Mutating a minibinder against a Halobacteriales acyl-CoA thioesterase

The target was an acyl-CoA thioesterase from Halobacteriales, possibly a single domain of it: MDDDDRFPFTTEIPVRYRDLDTLEHVNNAVYSTYLEQARVEYLREVVEADGAEMVLAHVEMDFRAPVHLGDTVGVDVRVSDLGTSSFTFAYRVRVGDEVALTAESVQVSVDPDTGSSRPLPDDWRASIRAFEDETLSEI

The starting minibinder had 93 residues: QAFQPAGYGRRVRIDFFEIRTEEDFEKALNELPEEAQRVVRAVLAEYPGASLHLKAQAVQLMQLSGGTLNFEQLKRQLEESSAFRRWKRALAR

Co-folded model of the target and the binder:
């Protein structure tokens, strides 16, 4: 048990028939869709952003257990690092108490008109820190 | 036999780099499996005038999926992205 089990943000996603076929569990590809949805929801809630101001630089996914039709997945999200121009999300995809997947992604702040990297806006940094601190004790 | 994720630590790692030109976009696209390339091109054909940033988003979504999204899945995920909504608003003006 460690403090990495505490996440300030969760979105719930019902598994849809379209997420699998009649003979299969949730497709590996669909997990990337769940992560994207959670990432967008976090940013909308915490920094009021639409995602056009960042690009993915890196993602890792560790597959742990299957998910089935009729499940609702909880996608837990936290910011685990704030860099100068980038930040890291950590994710946990679960059904009830069972972890199906863990992941990390690194996003780089960009000017949406030029695509050039730029420092994280100061208000983003402040809002993320406040949200993470207010919802969790210490990380 | 039906496909399913294993219950043990299988890791997928993807580094996404710097699409700053149309050439970069084409290079990244050409690294995908041939069917995934066709899907990305087909989806983007629905959006004439897509910005380079929006095109990069489509390739990155396909890369993140491991090249496995079909047309409907990629289209849906792209249209749900903030990049798409921003691009669409810019067109309306």
């Amino acid at each position: 048990m460690d403090d990495d089990d505490r996440f300030p943000f969760t979105t719930e996603i019902p598994v849809r028939y379209r997420d699998l076929d009649t003979l299969e569990h949730v497709n590996n590809a669909v997990y990337s869709t769940y992560l994207e949805q959670a990432r967008v929801e976090y940013l909308r809630e915490v920094v009021e952003a639409d995602g056009a101001e960042m690009v993915l630089a890196h993602v890792e996914m560790d597959f742990r257990a299957p998910v089935h039709l009729g499940d609702t997945v909880g996608v837990d999200v936290r910011v685990s690092d704030l860099g100068t121009s980038s930040f890291t999300f950590a994710y946990r995809v679960r059904v009830g108490d069972e972890v199906a997947l863990t992941a990390e992604s690194v996003q780089v702040s960009v000017d949406p008109d030029t695509g050039s990297s730029r420092p994280l806006p100061d208000d983003w940094r402040a809002s993320i820190r406040a949200f993470e601190d207010e919802t969790l004790s210490e990380i | 036999q039906a496909f399913q994720p294993a219950g043990y630590g299988r890791r997928v790692r993807i580094d996404f780099f710097e699409i700053r030109t149309e050439e970069d976009f084409e290079k990244a696209l050409n690294e995908l499996p041939e069917e995934a390339q066709r899907v990305v091109r087909a989806v983007l054909a629905e959006y004439p005038g897509a910005s380079l940033h929006l095109k990069a988003q489509a390739v990155q979504l396909m890369q993140l999926s491991g090249g496995t999204l079909n047309f409907e899945q990629l289209k849906r995920q792209l249209e749900e992205s903030s990049a798409f909504r921003r691009w669409k608003r810019a067109l309306a003006r």

Every structure and every effect on binding described here came from a computer prediction, and none was measured.

Design 1. Placing L to K at position 64 in the starting binder shifted predicted binding unfavorably. L64, in the binder's third helix, had rested against the target's S32 and V59, and with lysine there the complex could not be modelled reliably. A charged group was probably a poor match for this partly nonpolar patch. The starting binder remained the running best.

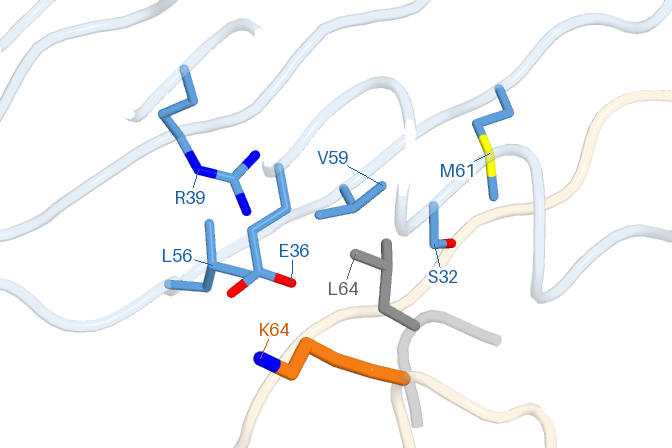
L to K at position 64, with the old side chain in gray, the new one in orange, and target residues S32, E36, R39, L56, V59 and M61 in blue. Dashes in these pictures mark polar contacts in a single prediction; the description keeps to bonds found in a majority of the models.

Design 2. According to the prediction, Q to R at position 60 with S to A at position 81 made the binder no better or worse at holding the target. Q60, in the third helix, had hydrogen bonded to the backbone of target L56, whereas arginine only grazed that residue and V55. Loop position 81 brushed target E36 both before and after. Salt bridges from binder R11 to target D62 and from binder R13 to target E60 disappeared at no evident net cost. Neither mutation was kept.

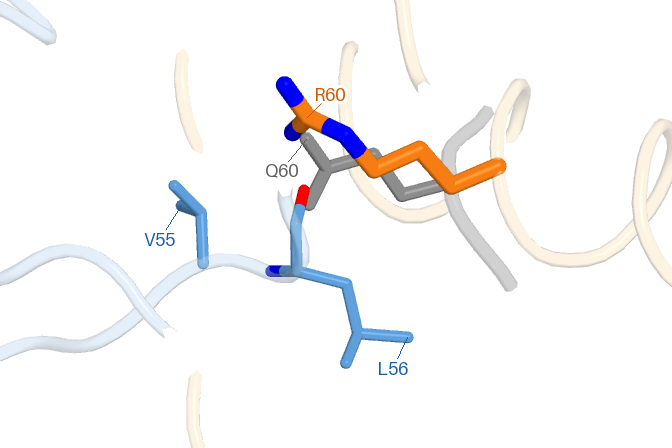
Q to R at position 60, beside target V55 and L56.

Design 3. Here F to V at position 3 and Q to N at position 60 were examined together. Predicted binding was essentially unaffected. The binder's opening loop lost a faint contact with target N28, and the shorter asparagine gave up the hydrogen bond to target L56. Other contacts rearranged, with binder F17 settling against target A57 and V108 while binder D15 and F16 let go of target H58. As in design 2, the hydrogen bond from Q60 seemed dispensable. The running best did not change.

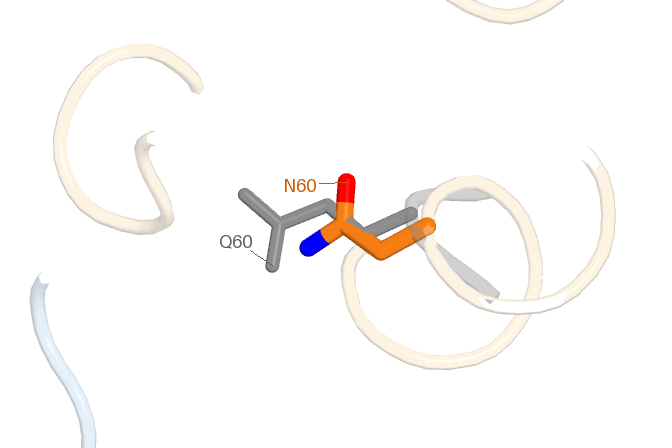
Q to N at position 60, with the old binder laid onto the new pose and no target residue near enough to draw.

Design 4. L to A at position 64, paired with A to I at position 83, was neutral for predicted binding. Alanine lost leucine's contact with target V59 and only skimmed S32, while I83, in the binder's fifth helix, just reached target M54. The binder shifted, bringing its Y8 against target F63. Position 64 seemed to accept a small nonpolar side chain more readily than a charged one, although I83 may have compensated. Both mutations were set aside.

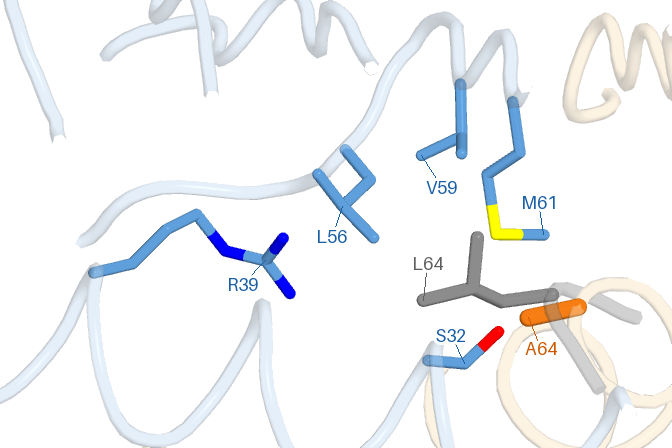
L to A at position 64, among target S32, R39, L56, V59 and M61.

Design 5. Y to I at position 8, when placed in the running best, shifted predicted binding favorably. This loop residue sat just before the binder's first strand, which paired backbone to backbone with the target strand carrying V59, M61 and F63. Tyrosine and isoleucine both made only glancing contact with target F63 and R64, so the local contacts did not explain the gain. Nearby, binder V12 gained packing against target M61, and binder R11 lost its salt bridge to target D62. The smaller side chain may have let the strands sit together better. This became the running best.

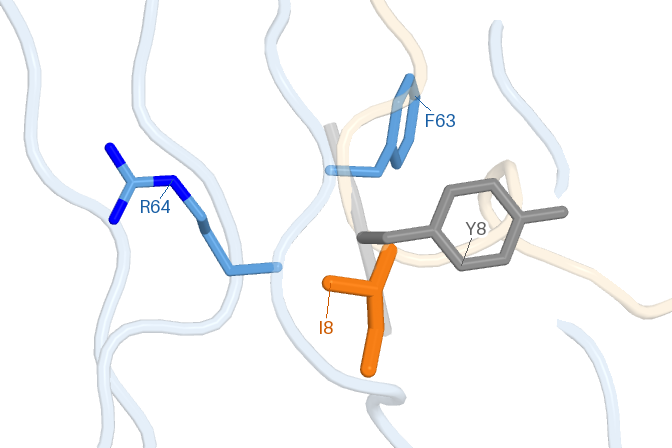
Y to I at position 8, next to target F63 and R64.

Design 6. The prediction was that S to A at position 82 left the binder about equally able to hold the target. S82, in the fifth helix, had touched target G51 and hydrogen bonded to target E36 through both backbone and side chain. Alanine kept only the backbone bond, which suggested that the serine hydroxyl added little. Design 5 stayed the running best.

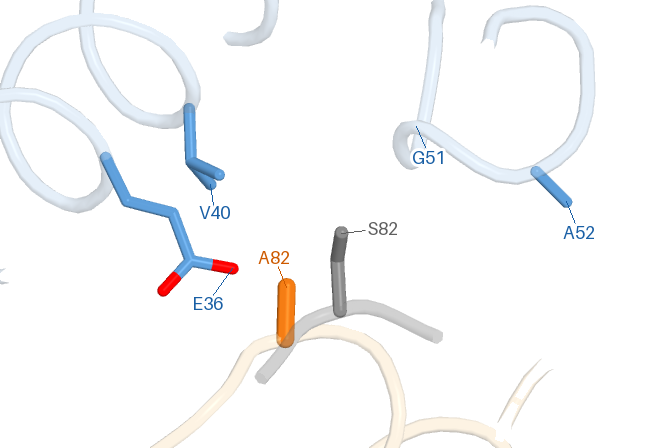
S to A at position 82, with target E36, V40, G51 and A52.

Design 7. This design examined I to F at position 14 together with S to A at position 82. Predicted binding was greatly enhanced. F14, in the binder's first strand, kept the backbone hydrogen bonds to target H58 and V59, while binder A82 kept its backbone bond to target E36 and now leaned on that residue too. The pose shifted, so that binder F17 met target V55 and A57 and binder R11 lay against target E60. In exchange, binder V12 lost its packing with target M61, and binder F16 with target H58 and V59. Since A82 alone had been neutral, the gain probably needed F14, by itself or with A82, and may have come from reseating the binder. Both mutations were carried forward.

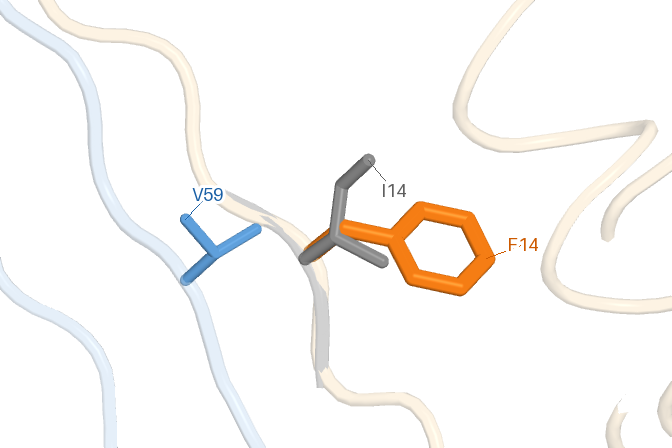
I to F at position 14, beside target V59.

Design 8. I to L at position 8 with R to S at position 86 was unfavorable for predicted binding. In the running best, I8 now nestled against target R64 and A65, but leucine reached only R64. R86, in the binder's fifth helix, had hydrogen bonded to the backbone of target M54 and lain along V55, and the much shorter serine did neither. Either loss could have been responsible, and both mutations were dropped.

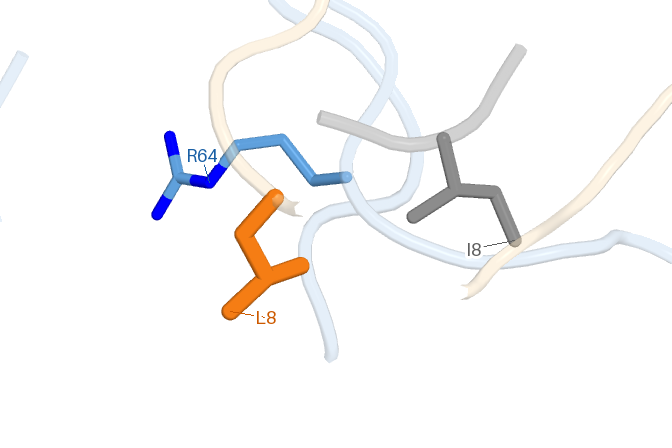
I to L at position 8 near target R64, with the old binder laid onto the new pose.

Design 9. Introduced into the running best, I to D at position 8 moved predicted binding in an unfavorable direction. Aspartate made no lasting contact with the target, even though target R64 offered an opposite charge. The binder shifted, gaining contacts with target V59, E60 and M61 but pulling its F17 off target V55 and A57. Position 8 apparently gained more from nonpolar packing than from a possible charge pair. Isoleucine stayed.

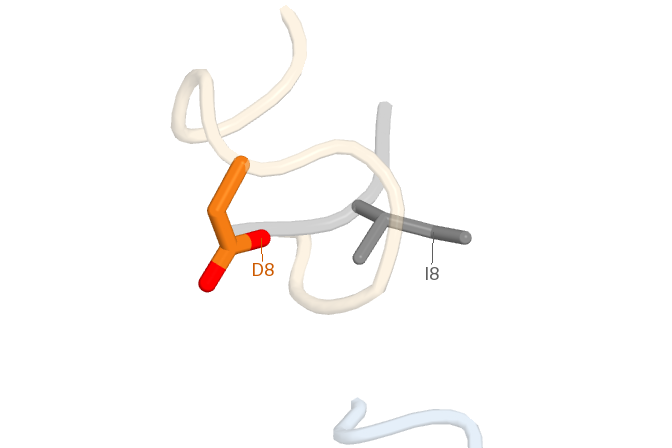
I to D at position 8, with the old binder laid onto the new pose and no target residue close enough to show.

Design 10. As modelled, I to M at position 8 made the binder neither better nor worse at holding the target. Methionine preserved the contacts with target R64 and A65 and extended to P66. A flexible nonpolar chain seemed a fair substitute for isoleucine, but its extra reach brought no clear benefit, and it was not adopted.

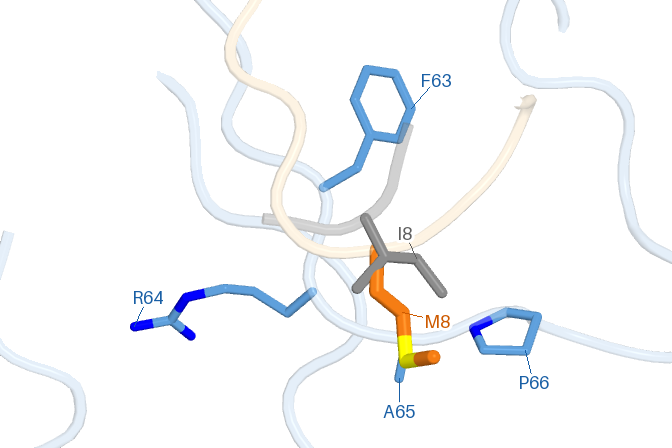
I to M at position 8, alongside target F63, R64, A65 and P66.

Design 11. Here the mutations were R to N at position 13 and L to R at position 64. Predicted binding was sharply diminished. R13, on the binder's first strand, had lain across target H58 and E60, and binder L64 had been tucked against target A29, M61 and F63. No dependable pose emerged for the variant. Putting a charge into that hydrophobic patch was a plausible cause, echoing the lysine of design 1, but the loss of R13 could also have mattered. Neither was kept.

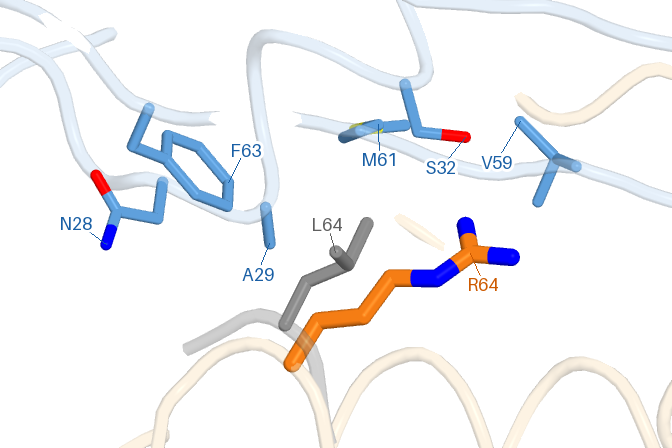
L to R at position 64, with the variant laid onto the earlier pose among target N28, A29, S32, V59, M61 and F63.

Design 12. R to Y at position 11 plus S to T at position 65 was predicted to be unfavorable for binding. On the binder's strand, tyrosine replaced a salt bridge to target E60 with a hydrogen bond and lay against E60 and D62. In the third helix, threonine made firmer contact with target N27 than serine had. The pose shifted, adding packing with target V59, M61 and F63 while binder F17 left target V55, A57 and V108. As in design 9, gains along the strand may not have made up for displacing F17. The two mutations' effects could not be separated, and design 7 remained the running best.

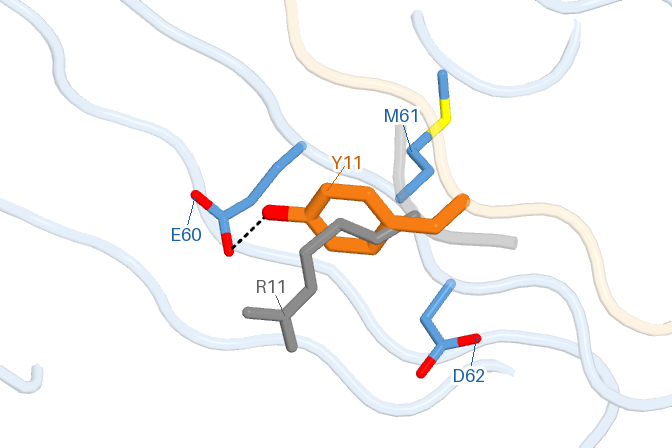
R to Y at position 11, opposite target E60, M61 and D62.

Design 13. F to D at position 16 and L to F at position 64, when placed in the running best, shifted predicted binding very unfavorably. F16, in the loop after the binder's first strand, had covered target L56 and A57 and formed a backbone hydrogen bond with A57. The variant could not be placed on the target with any certainty. Aspartate may have stripped away useful hydrophobic contact, phenylalanine may have crowded target A29, M61 and F63, or both. The pair was discarded.

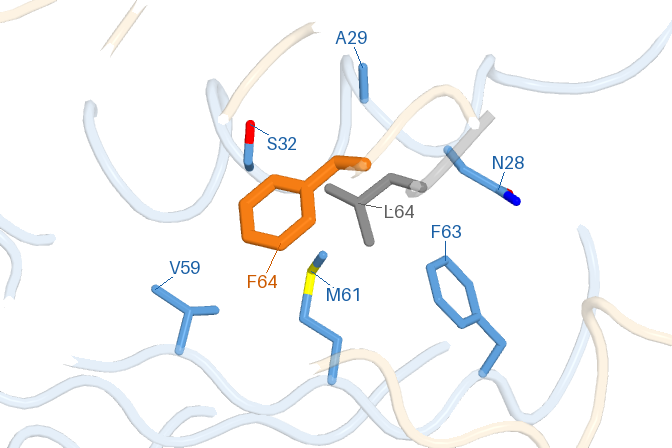
L to F at position 64, among target N28, A29, S32, V59, M61 and F63.

Design 14. According to the prediction, F to Y at position 16 made the binder worse at holding the target. Tyrosine kept the packing with target L56 and A57, along with the backbone bond. Meanwhile, the salt bridge to target E60 passed from binder R11 to binder R13. These contacts did not explain the decline, though the added hydroxyl may have been awkward on a nonpolar surface. Phenylalanine stayed.

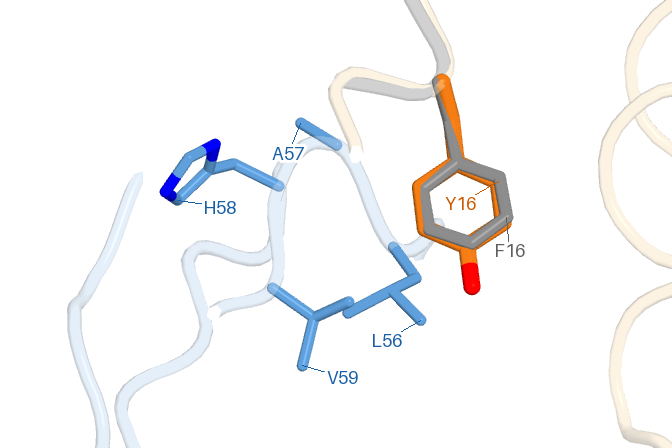
F to Y at position 16, beside target L56, A57, H58 and V59.

Design 15. Here L to Y at position 69 was examined. It enhanced predicted binding. Leucine, in the loop between the binder's third and fourth helices, had rested on target A29. Tyrosine held that contact and also reached target N27, while binder Q77 lost its packing with target V30. The larger ring with its polar tip probably suited a surface where a small nonpolar residue lay beside an amide. This became the running best.

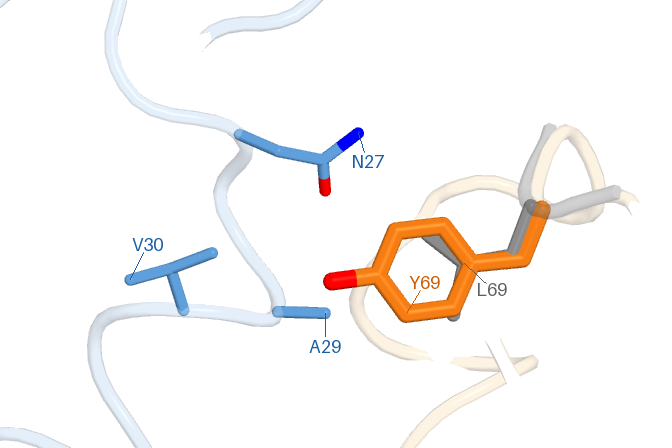
L to Y at position 69, with target N27, A29 and V30.

Design 16. I to Y at position 8 combined with Q to L at position 77 was unfavorable for computed binding. Tyrosine still lay against target R64 and A65, but nearby binder A6 lost its backbone hydrogen bond to target N28. In the fourth helix, leucine traded glutamine's hydrogen bonds to target T33 and the A29 backbone for packing against A29, V30 and T33. Those bonds may have been worth more than the packing, but tyrosine had already ranked below isoleucine at position 8, so either mutation could have contributed. Neither was kept.

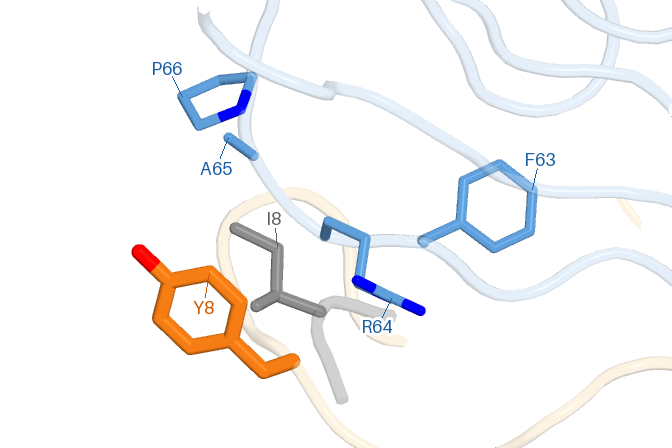
I to Y at position 8, next to target F63, R64, A65 and P66.

The best overall was design 15, which carried Y to I at position 8, I to F at position 14, L to Y at position 69 and S to A at position 82. Its interface was modelled with confidence, and it was predicted to bind far better than the starting binder.

Its sequence was: QAFQPAGIGRRVRFDFFEIRTEEDFEKALNELPEEAQRVVRAVLAEYPGASLHLKAQAVQLMQLSGGTYNFEQLKRQLEESAAFRRWKRALAR

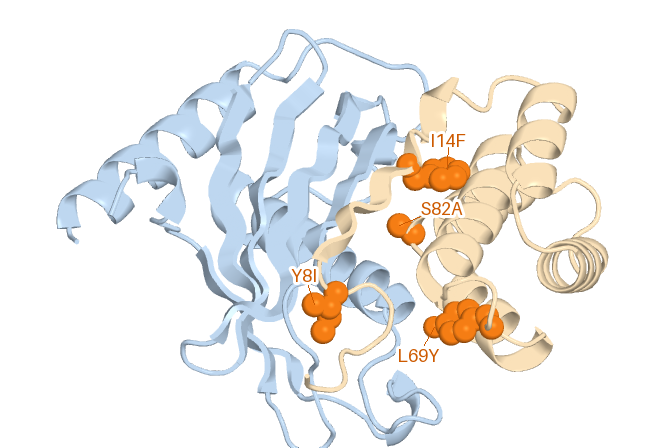
The whole final complex, with the target in pale blue, the binder in pale orange and the side chains that differ from the start as orange spheres.

The predictions favored a binder that paired its backbone, from position 9 to 16, with the target strand from A57 to F63. Along that stretch they preferred phenylalanine at binder position 14, tested only with alanine at 82, and phenylalanine over tyrosine at 16. In the best design, binder F17 covered target V55, A57 and V108, while binder R11 and R13 met the target's acidic E60 and D62. Around this core, the predictions favored isoleucine or methionine at binder position 8 against target R64 and A65, a modest nonpolar residue such as leucine at 64 against target A29, M61 and F63, and tyrosine at 69 against target N27 and A29. The hydrogen-bonding side chains of binder Q77 and R86 looked worth keeping, though neither was mutated alone. The predictions disfavored a positive charge at binder position 64, aspartate at 8, added polarity at 16 and, more tentatively, changes that pulled F17 away from its hydrophobic patch.